# Mutating a nanobody against the Ureaplasma protein UU142

Target, UPF0122 protein UU142: MLNKNKRWYLIALYDIYQGLLTTKQCEYFNLHYFKDLSFSEIAELKEISKSAISDCLNKVCDQLLKYEQALLIYEKNKKRNDLYTLINDSELVKKLKDI

Starting nanobody (VHH): QVQLVESGGGLVQPGGSLRLSCAASGFGNYSFISYIMGWFRQAPGQGLEAVAAIFGIGTETYYADSVKGRFTISRDNSKNTLYLQMNSLRAEDTAVYYCAADDLTNYSPDDNFQYWGQGTLVTVSS

Backbone model:
Amino acid sequence: MLNKNKRWYLIALYDIYQGLLTTKQCEYFNLHYFKDLSFSEIAELKEISKSAISDCLNKVCDQLLKYEQALLIYEKNKKRNDLYTLINDSELVKKLKDI
Amino acid sequence: QVQLVESGGGLVQPGGSLRLSCAASGFGNYSFISYIMGWFRQAPGQGLEAVAAIFGIGTETYYADSVKGRFTISRDNSKNTLYLQMNSLRAEDTAVYYCAADDLTNYSPDDNFQYWGQGTLVTVSS
């Protein structure tokens, strides 16, 4: 349960902030988190050390968290979505999500 | 090396409140916010139970069903400190409470946390 929520949180931040990452950082994140390759499998595929993959992904995740700490896009979206559950007008909610 | 030190345990009457703290240090090149933090407890003769967890800047929280509505997990990232506010305490909340930390990039299918405190005893008794 906790590991499933841990992955979902990192993926949610990545969906928001990936445009601020390098192409290489995004490639490694995608291989691990979306294609489910282990660090060993990525290391073999890319012909680099396991520790290099681990270091890269740790830095990516630290960067994603720093972006969220500064910008709060995920937090504010969550607060807005919680408020939307109190609205019984689905067309109004749809319009609010488009802002 | 990450170190976690719990405090705030003690004896409290049923229906009472208690606030646990966990001071965290030793993160090296990573900040406190890159760690998922959690509280676990172990009652006498029982296994470990996950009580609550908190991610990132405090946006995502999770609670065991047995404590929902009574316990609140929080973190102060400026002080590297994790908290557990325990309200409406019951005898079954009696346990040793452990602070735990895990790197957000460390995936484990069995929900193991990397770092653990030594625990603080909470006794709920009349």
């Amino acid at each position: 349960m906790l590991n499933k929520n841990k992955r979902w949180y990192l993926i949610a931040l990545y969906d928001i902030y990936q445009g601020l990452l390098t192409t290489k950082q995004c490639e490694y994140f995608n291989l691990h988190y979306f294609k489910d390759l282990s660090f060993s499998e990525i290391a073999e595929l890319k012909e680099i050390s396991k520790s290099a993959i681990s270091d890269c992904l740790n830095k990516v995740c630290d960067q994603l968290l720093k972006y969220e700490q500064a910008l709060l896009i995920y937090e504010k979206n969550k607060k807005r979505n919680d408020l939307y559950t109190l609205i019984n007008d689905s067309e109004l909610v749809k319009k609010l999500k488009d802002i | 090396q990450v170190q976690l030190v719990e405090s705030g345990g003690g004896l409290v009457q049923p229906g009472g409140s208690l606030r646990l703290s966990c001071a965290a240090s030793g993160f090296g090149n990573y900040s406190f916010i890159s760690y998922i933090m959690g509280w676990f407890r172990q009652a006498p003769g029982q296994g470990l139970e996950a009580v609550a967890a908190i991610f990132g800047i405090g946006t995502e929280t999770y609670y065991a069903d047995s404590v929902k509505g009574r316990f609140t997990i929080s973190r102060d990232n400026s002080k590297n400190t994790l908290y557990l506010q325990m309200n409406s305490l019951r005898a079954e909340d009696t346990a040793v409470y452990y602070c735990a930390a895990d790197d957000l990039t460390n995936y484990s299918p069995d929900d193991n946390f990397q770092y653990w405190g030594q625990g603080t005893l909470v006794t709920v008794s009349s």

The site is mostly helical. The binder's CDR1 lies against target N58, L65 and Q69, CDR2 reaches from target Y9 to Y74, E75 and K78, and CDR3 covers the target's N-terminus, including K6. Numbering is sequential along each chain, not by an antibody scheme.

All structures and binding outcomes here are computed, with no measurements behind them. Each mutant is built on and compared with the incumbent, the best design so far.

## S34H, E60N, S108G and D111N

Binder S34 grazes target D62 and L65, while E60 contacts target Y9 and Y74 and forms a salt bridge with K78. The S108 backbone hydrogen-bonds to target N3, and D111 to the target backbone from M1 to N3.

After these mutations, the binder likely binds as before, and the starting design stays. N60 hydrogen-bonds to target K78 and G108 keeps the backbone bond, but N111 has no steady contact. New contacts may compensate, including H34 with target C61 and D110 with target N3.

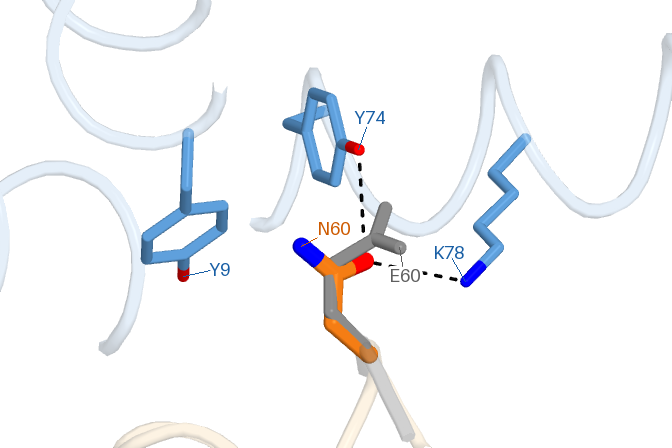
E60N beside target Y9, Y74 and K78, with the old side chain gray, the new one orange and target residues blue. Only one of the repeated predictions is pictured each time, with dashes for its possible hydrogen bonds; the text counts only contacts that most of the models share.

## S34N, L104V, S108T and D111P

Binder S34, S108 and D111 change again, along with L104, which rests against target K6, L10 and L65.

With these mutations built in, the target is predicted to find the binder a looser partner. No reliable pose emerges, so explanations are tentative: valine may be too short, and proline cannot reproduce aspartate's hydrogen bonds.

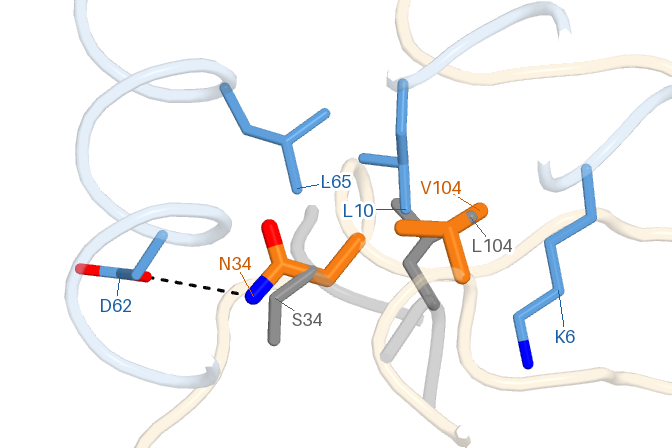
L104V and S34N with target K6, L10, D62 and L65.

## I33A, F55Q, T59K and S108L

Binder I33 touches target L65 and Q69, and F55 covers target N5, K6 and Y9. T59 meets target Y74, E75 and K78, and S108 bonds to target N3.

Computed against the incumbent, the outcome is negative for binding. The pose is uncertain, though losing hydrophobic surface at binder positions 33 and 55 is a plausible cost.

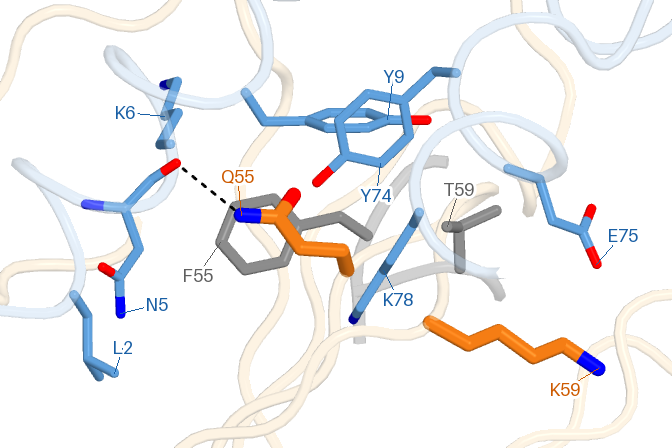
F55Q and T59K with target N5, K6, Y9, Y74, E75 and K78.

## Y30N, S31I, S34A and D102I

Binder Y30 leans on target N58, S31 and S34 skim target D62, and D102 pairs with target K6.

This set seems to diminish predicted affinity. The model settles on no pose. Removing the salt bridge to target K6 may matter, but the four effects cannot be separated.

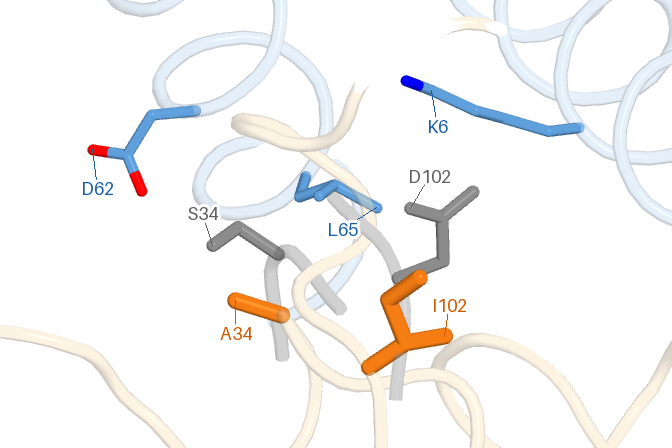
D102I and S34A with target K6, D62 and L65.

## G56P

Binder G56, in CDR2, only brushes target Y9 and L65.

After G56P, the binder likely binds far tighter, and this mutant becomes the incumbent. Proline packs against both residues and its backbone hydrogen-bonds to target Y9, while T59 gains a bond to target E75. The ring probably fills a hydrophobic gap and steadies the loop.

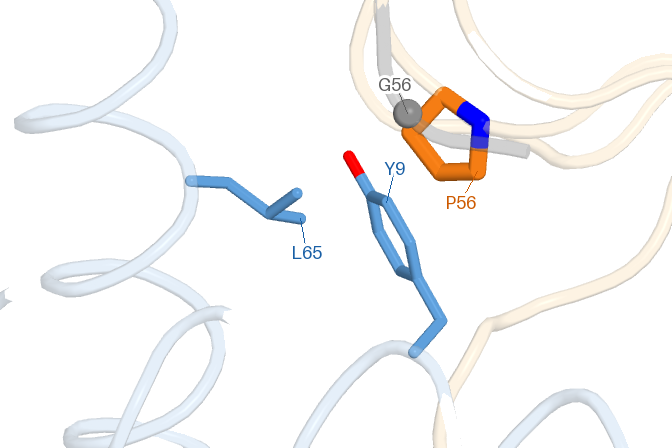
G56P with target Y9 and L65.

## F55S, T59R, S108H and D111L

Binder F55 now contacts target L2, N5, K6 and Y9, and T59 meets target Y74 and E75. S108 and D111 hold the target's N-terminus.

The target is expected to find this mutant a far looser partner. There is no dependable pose, but losing an aromatic ring and a carboxylate could weaken CDR2 and CDR3 together.

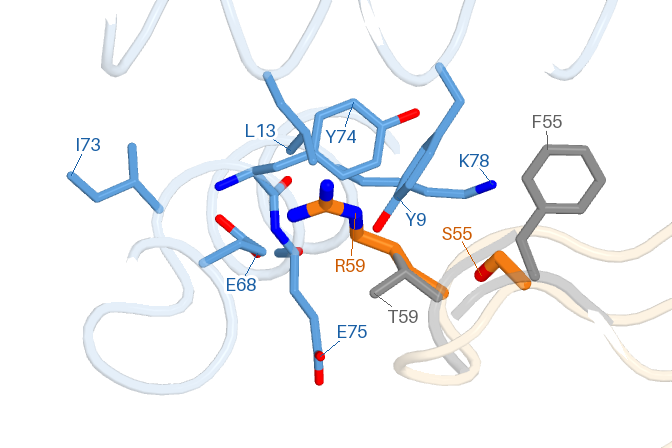
T59R and F55S, laid onto the earlier design's pose, with target Y9, Y74, E75 and K78.

## I36V

Binder I36, in CDR1, lies against target K6.

The computed outcome is positive for binding, and I36V is carried forward. Valine keeps that contact, while Y30 gains a hydrogen bond to target N58, D102 reaches target L2, and D111 packs against target M1. Trimming one carbon may let neighboring loops settle closer.

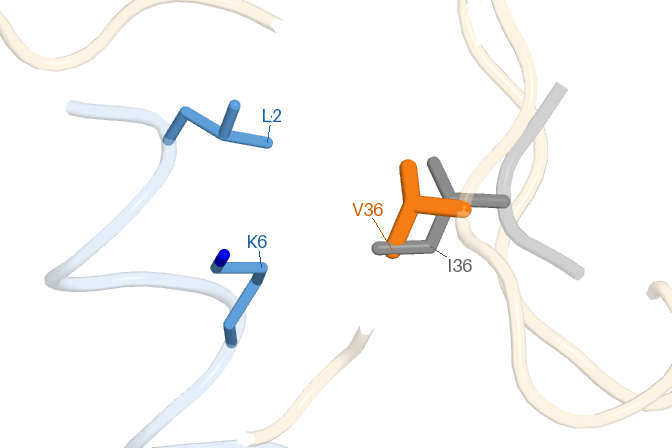
I36V with target L2 and K6.

## D111H

Binder D111 packs against target M1, L2 and N3 and hydrogen-bonds to their backbone.

D111H seems to lower predicted affinity. Histidine contacts only target N3, and D102 loses target L2. A carboxylate probably suits these backbone NH groups better. Yet the earlier mutant containing D111N lost these bonds with no net cost, so histidine's bulk, or compensation in that mutant, may also matter.

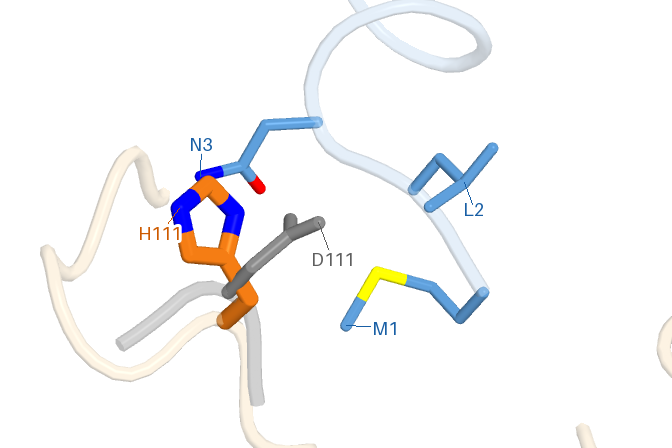
D111H with target M1, L2 and N3.

## P56A

Binder P56 sits against target Y9 and L65, with a backbone bond to Y9.

After P56A, the binder likely binds far more loosely. Alanine retains only the packing with target Y9, and T59 loses its bond to target E75. A methyl group apparently cannot replace the ring's shape or backbone restraint.

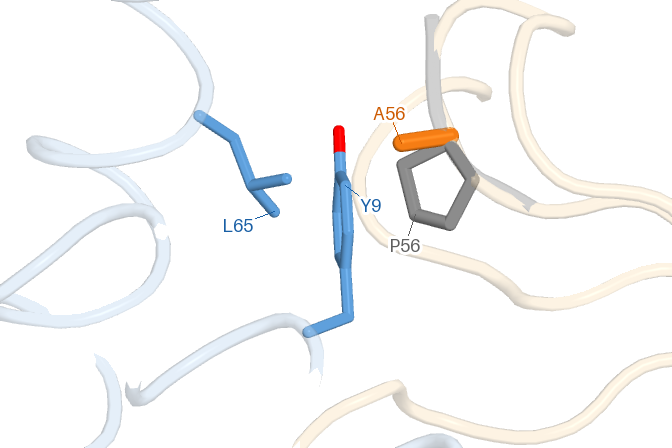
P56A with target Y9 and L65.

## F55D, P56G, Y62A and L104Y

Binder F55 and P56 both touch target Y9, Y62 grazes target N5, and L104 nestles among target K6, Y9, C61 and L65.

The target is predicted to find this combination a looser partner. G56 has no steady contact, and D55 bonds to target Y9 but leaves N5 and K6. These losses probably outweigh A62 reaching target M1 and Y104 adding target L10, though no mutation is isolated here.

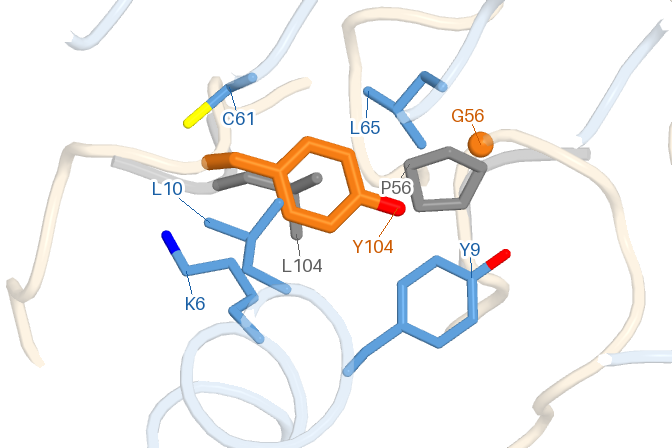
L104Y and P56G with target K6, Y9, L10, C61 and L65.

## L104W

Here binder L104, against target K6, Y9, C61 and L65, changes alone.

Relative to the incumbent, the computed effect on binding is negative. Tryptophan trades target K6 for L10, and both Y30 and T105 lose hydrogen bonds to target N58. The large ring may displace its neighbors.

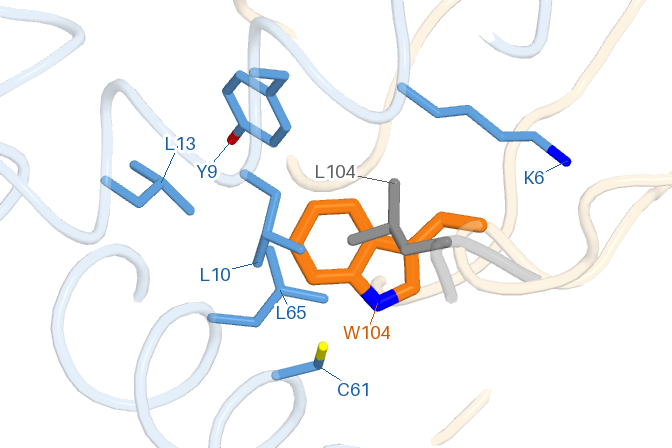
L104W with target K6, Y9, L10, C61 and L65.

## Y30R, I57V, T59S and E60D

Binder Y30 bonds to target N58, and I57 touches target Q69. T59 meets target Y74 and E75, and E60 meets target Y9, Y74 and K78.

Together these seem to enhance predicted affinity, and all four join the incumbent. R30 adds a salt bridge with target D62. V57 adds target E68 and makes a backbone bond to target Y9 as P56 loses its own. S59 hydrogen-bonds to target E75 and K78, and D60 keeps the salt bridge despite approaching the like charge of target E75. The richer polar network may explain the gain, but no single mutation can be credited.

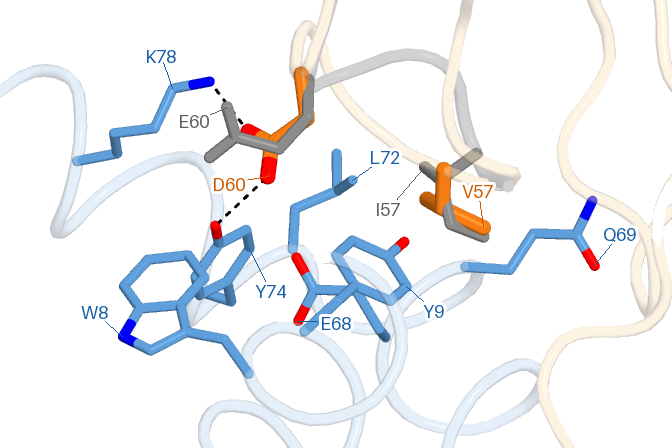
E60D and I57V with target Y9, E68, Q69, Y74 and K78.

## V57I

Binder V57 touches target E68 and Q69, and its backbone bonds to target Y9.

After V57I, the binder likely binds as before, so valine stays. Isoleucine keeps these contacts and adds target L65, while I33 loses target Q69. Either branched side chain appears to fit.

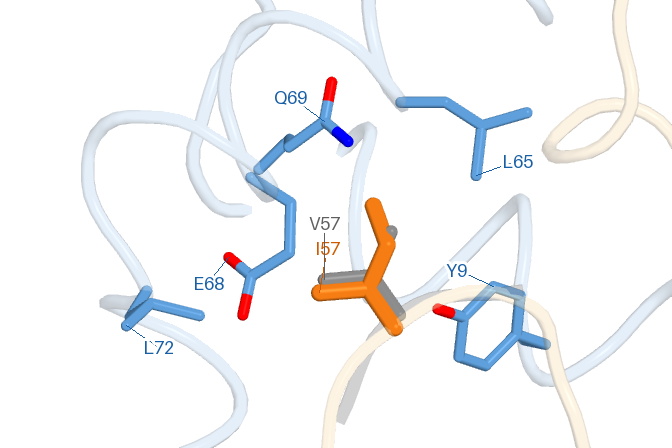
V57I with target Y9, L65, E68 and Q69.

## F113Y

Binder F113, in CDR3, rests on target L2.

The target is expected to find this mutant an essentially unchanged partner, and phenylalanine stays. Tyrosine makes the same contact, suggesting that its hydroxyl adds little.

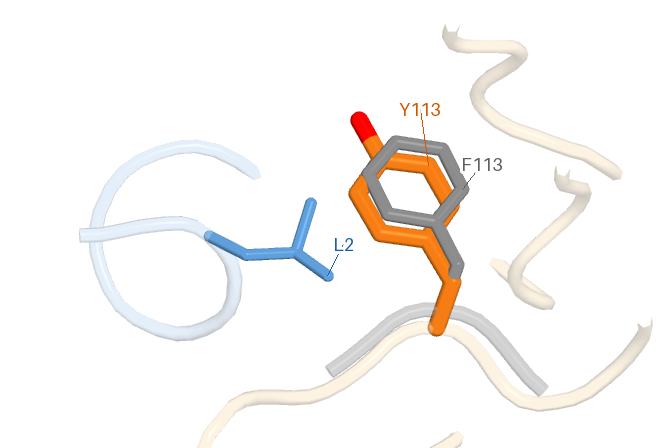
F113Y with target L2.

## S34V, G58H, S59E and F113Y

Binder S34 now hydrogen-bonds to target D62, and G58 skims target E75. S59 bonds to target E75 and K78, and F113 touches target L2.

The computed outcome is strongly negative for binding. H58 gains hydrogen bonds to target Y9 and E68, but E59 has no steady contact, V34 trades its bond for packing against target L65, and V57 loses its backbone bond. Since F113Y alone is neutral, suspicion falls on the others: histidine may crowd the loop, and target E75 may repel glutamate.

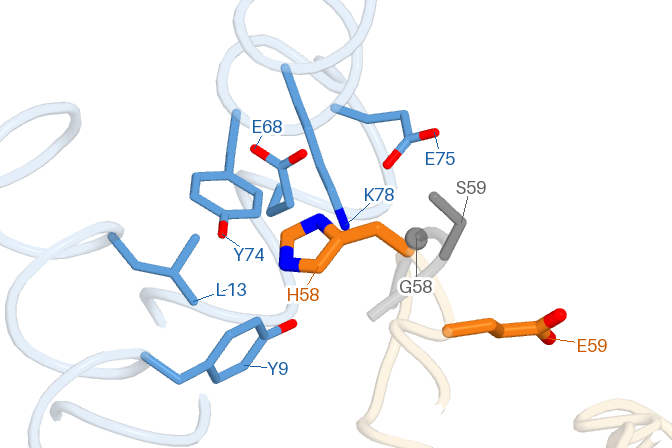
G58H and S59E with target Y9, E68, Y74, E75 and K78.

## D102F

Binder D102 touches target L2 and forms a salt bridge with target K6.

D102F seems to diminish predicted affinity sharply. No trustworthy pose results. The likely cause is a hydrophobic group replacing the lysine's charge partner, consistent with the mutant containing D102I.

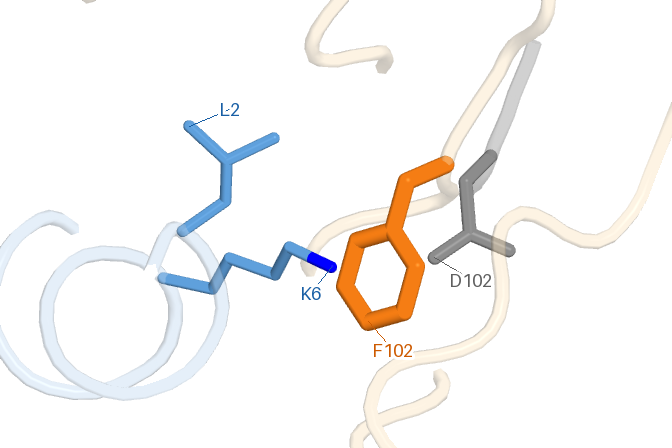
D102F with target L2 and K6.

## The resulting design

The best design carries Y30R, I36V, G56P, I57V, T59S and E60D. It has a confidently modelled interface and is predicted to bind far better than the start.

Its sequence: QVQLVESGGGLVQPGGSLRLSCAASGFGNRSFISYVMGWFRQAPGQGLEAVAAIFPVGSDTYYADSVKGRFTISRDNSKNTLYLQMNSLRAEDTAVYYCAADDLTNYSPDDNFQYWGQGTLVTVSS

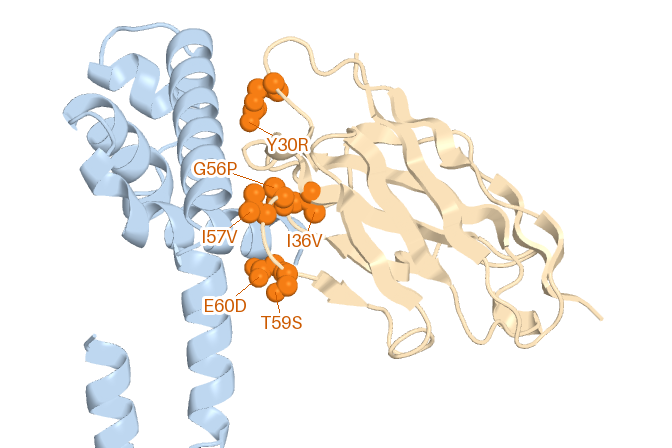
The final complex, with the target pale blue, the binder pale orange and side chains that differ from the start as orange spheres.

## What this target wants

The predictions favor compact hydrophobic packing around target Y9 and L65, supplied by binder P56 and L104, with F55 alongside. Near target K6, they favor aspartate at binder position 102 and valine over isoleucine at 36. At the target's N-terminus, binder D111 is preferred to histidine.

Polar contacts surround this core: binder R30 pairs with target D62, while binder S59 and D60 engage target Y74, E75 and K78, although these residues are supported only as a group. Binder position 57 accepts valine or isoleucine, and 113 accepts phenylalanine or tyrosine.

The predictions disfavor glycine or alanine at binder position 56, a hydrophobic residue at 102 and tryptophan at 104. More tentatively, they warn against bulk at 58 combined with an acid at 59.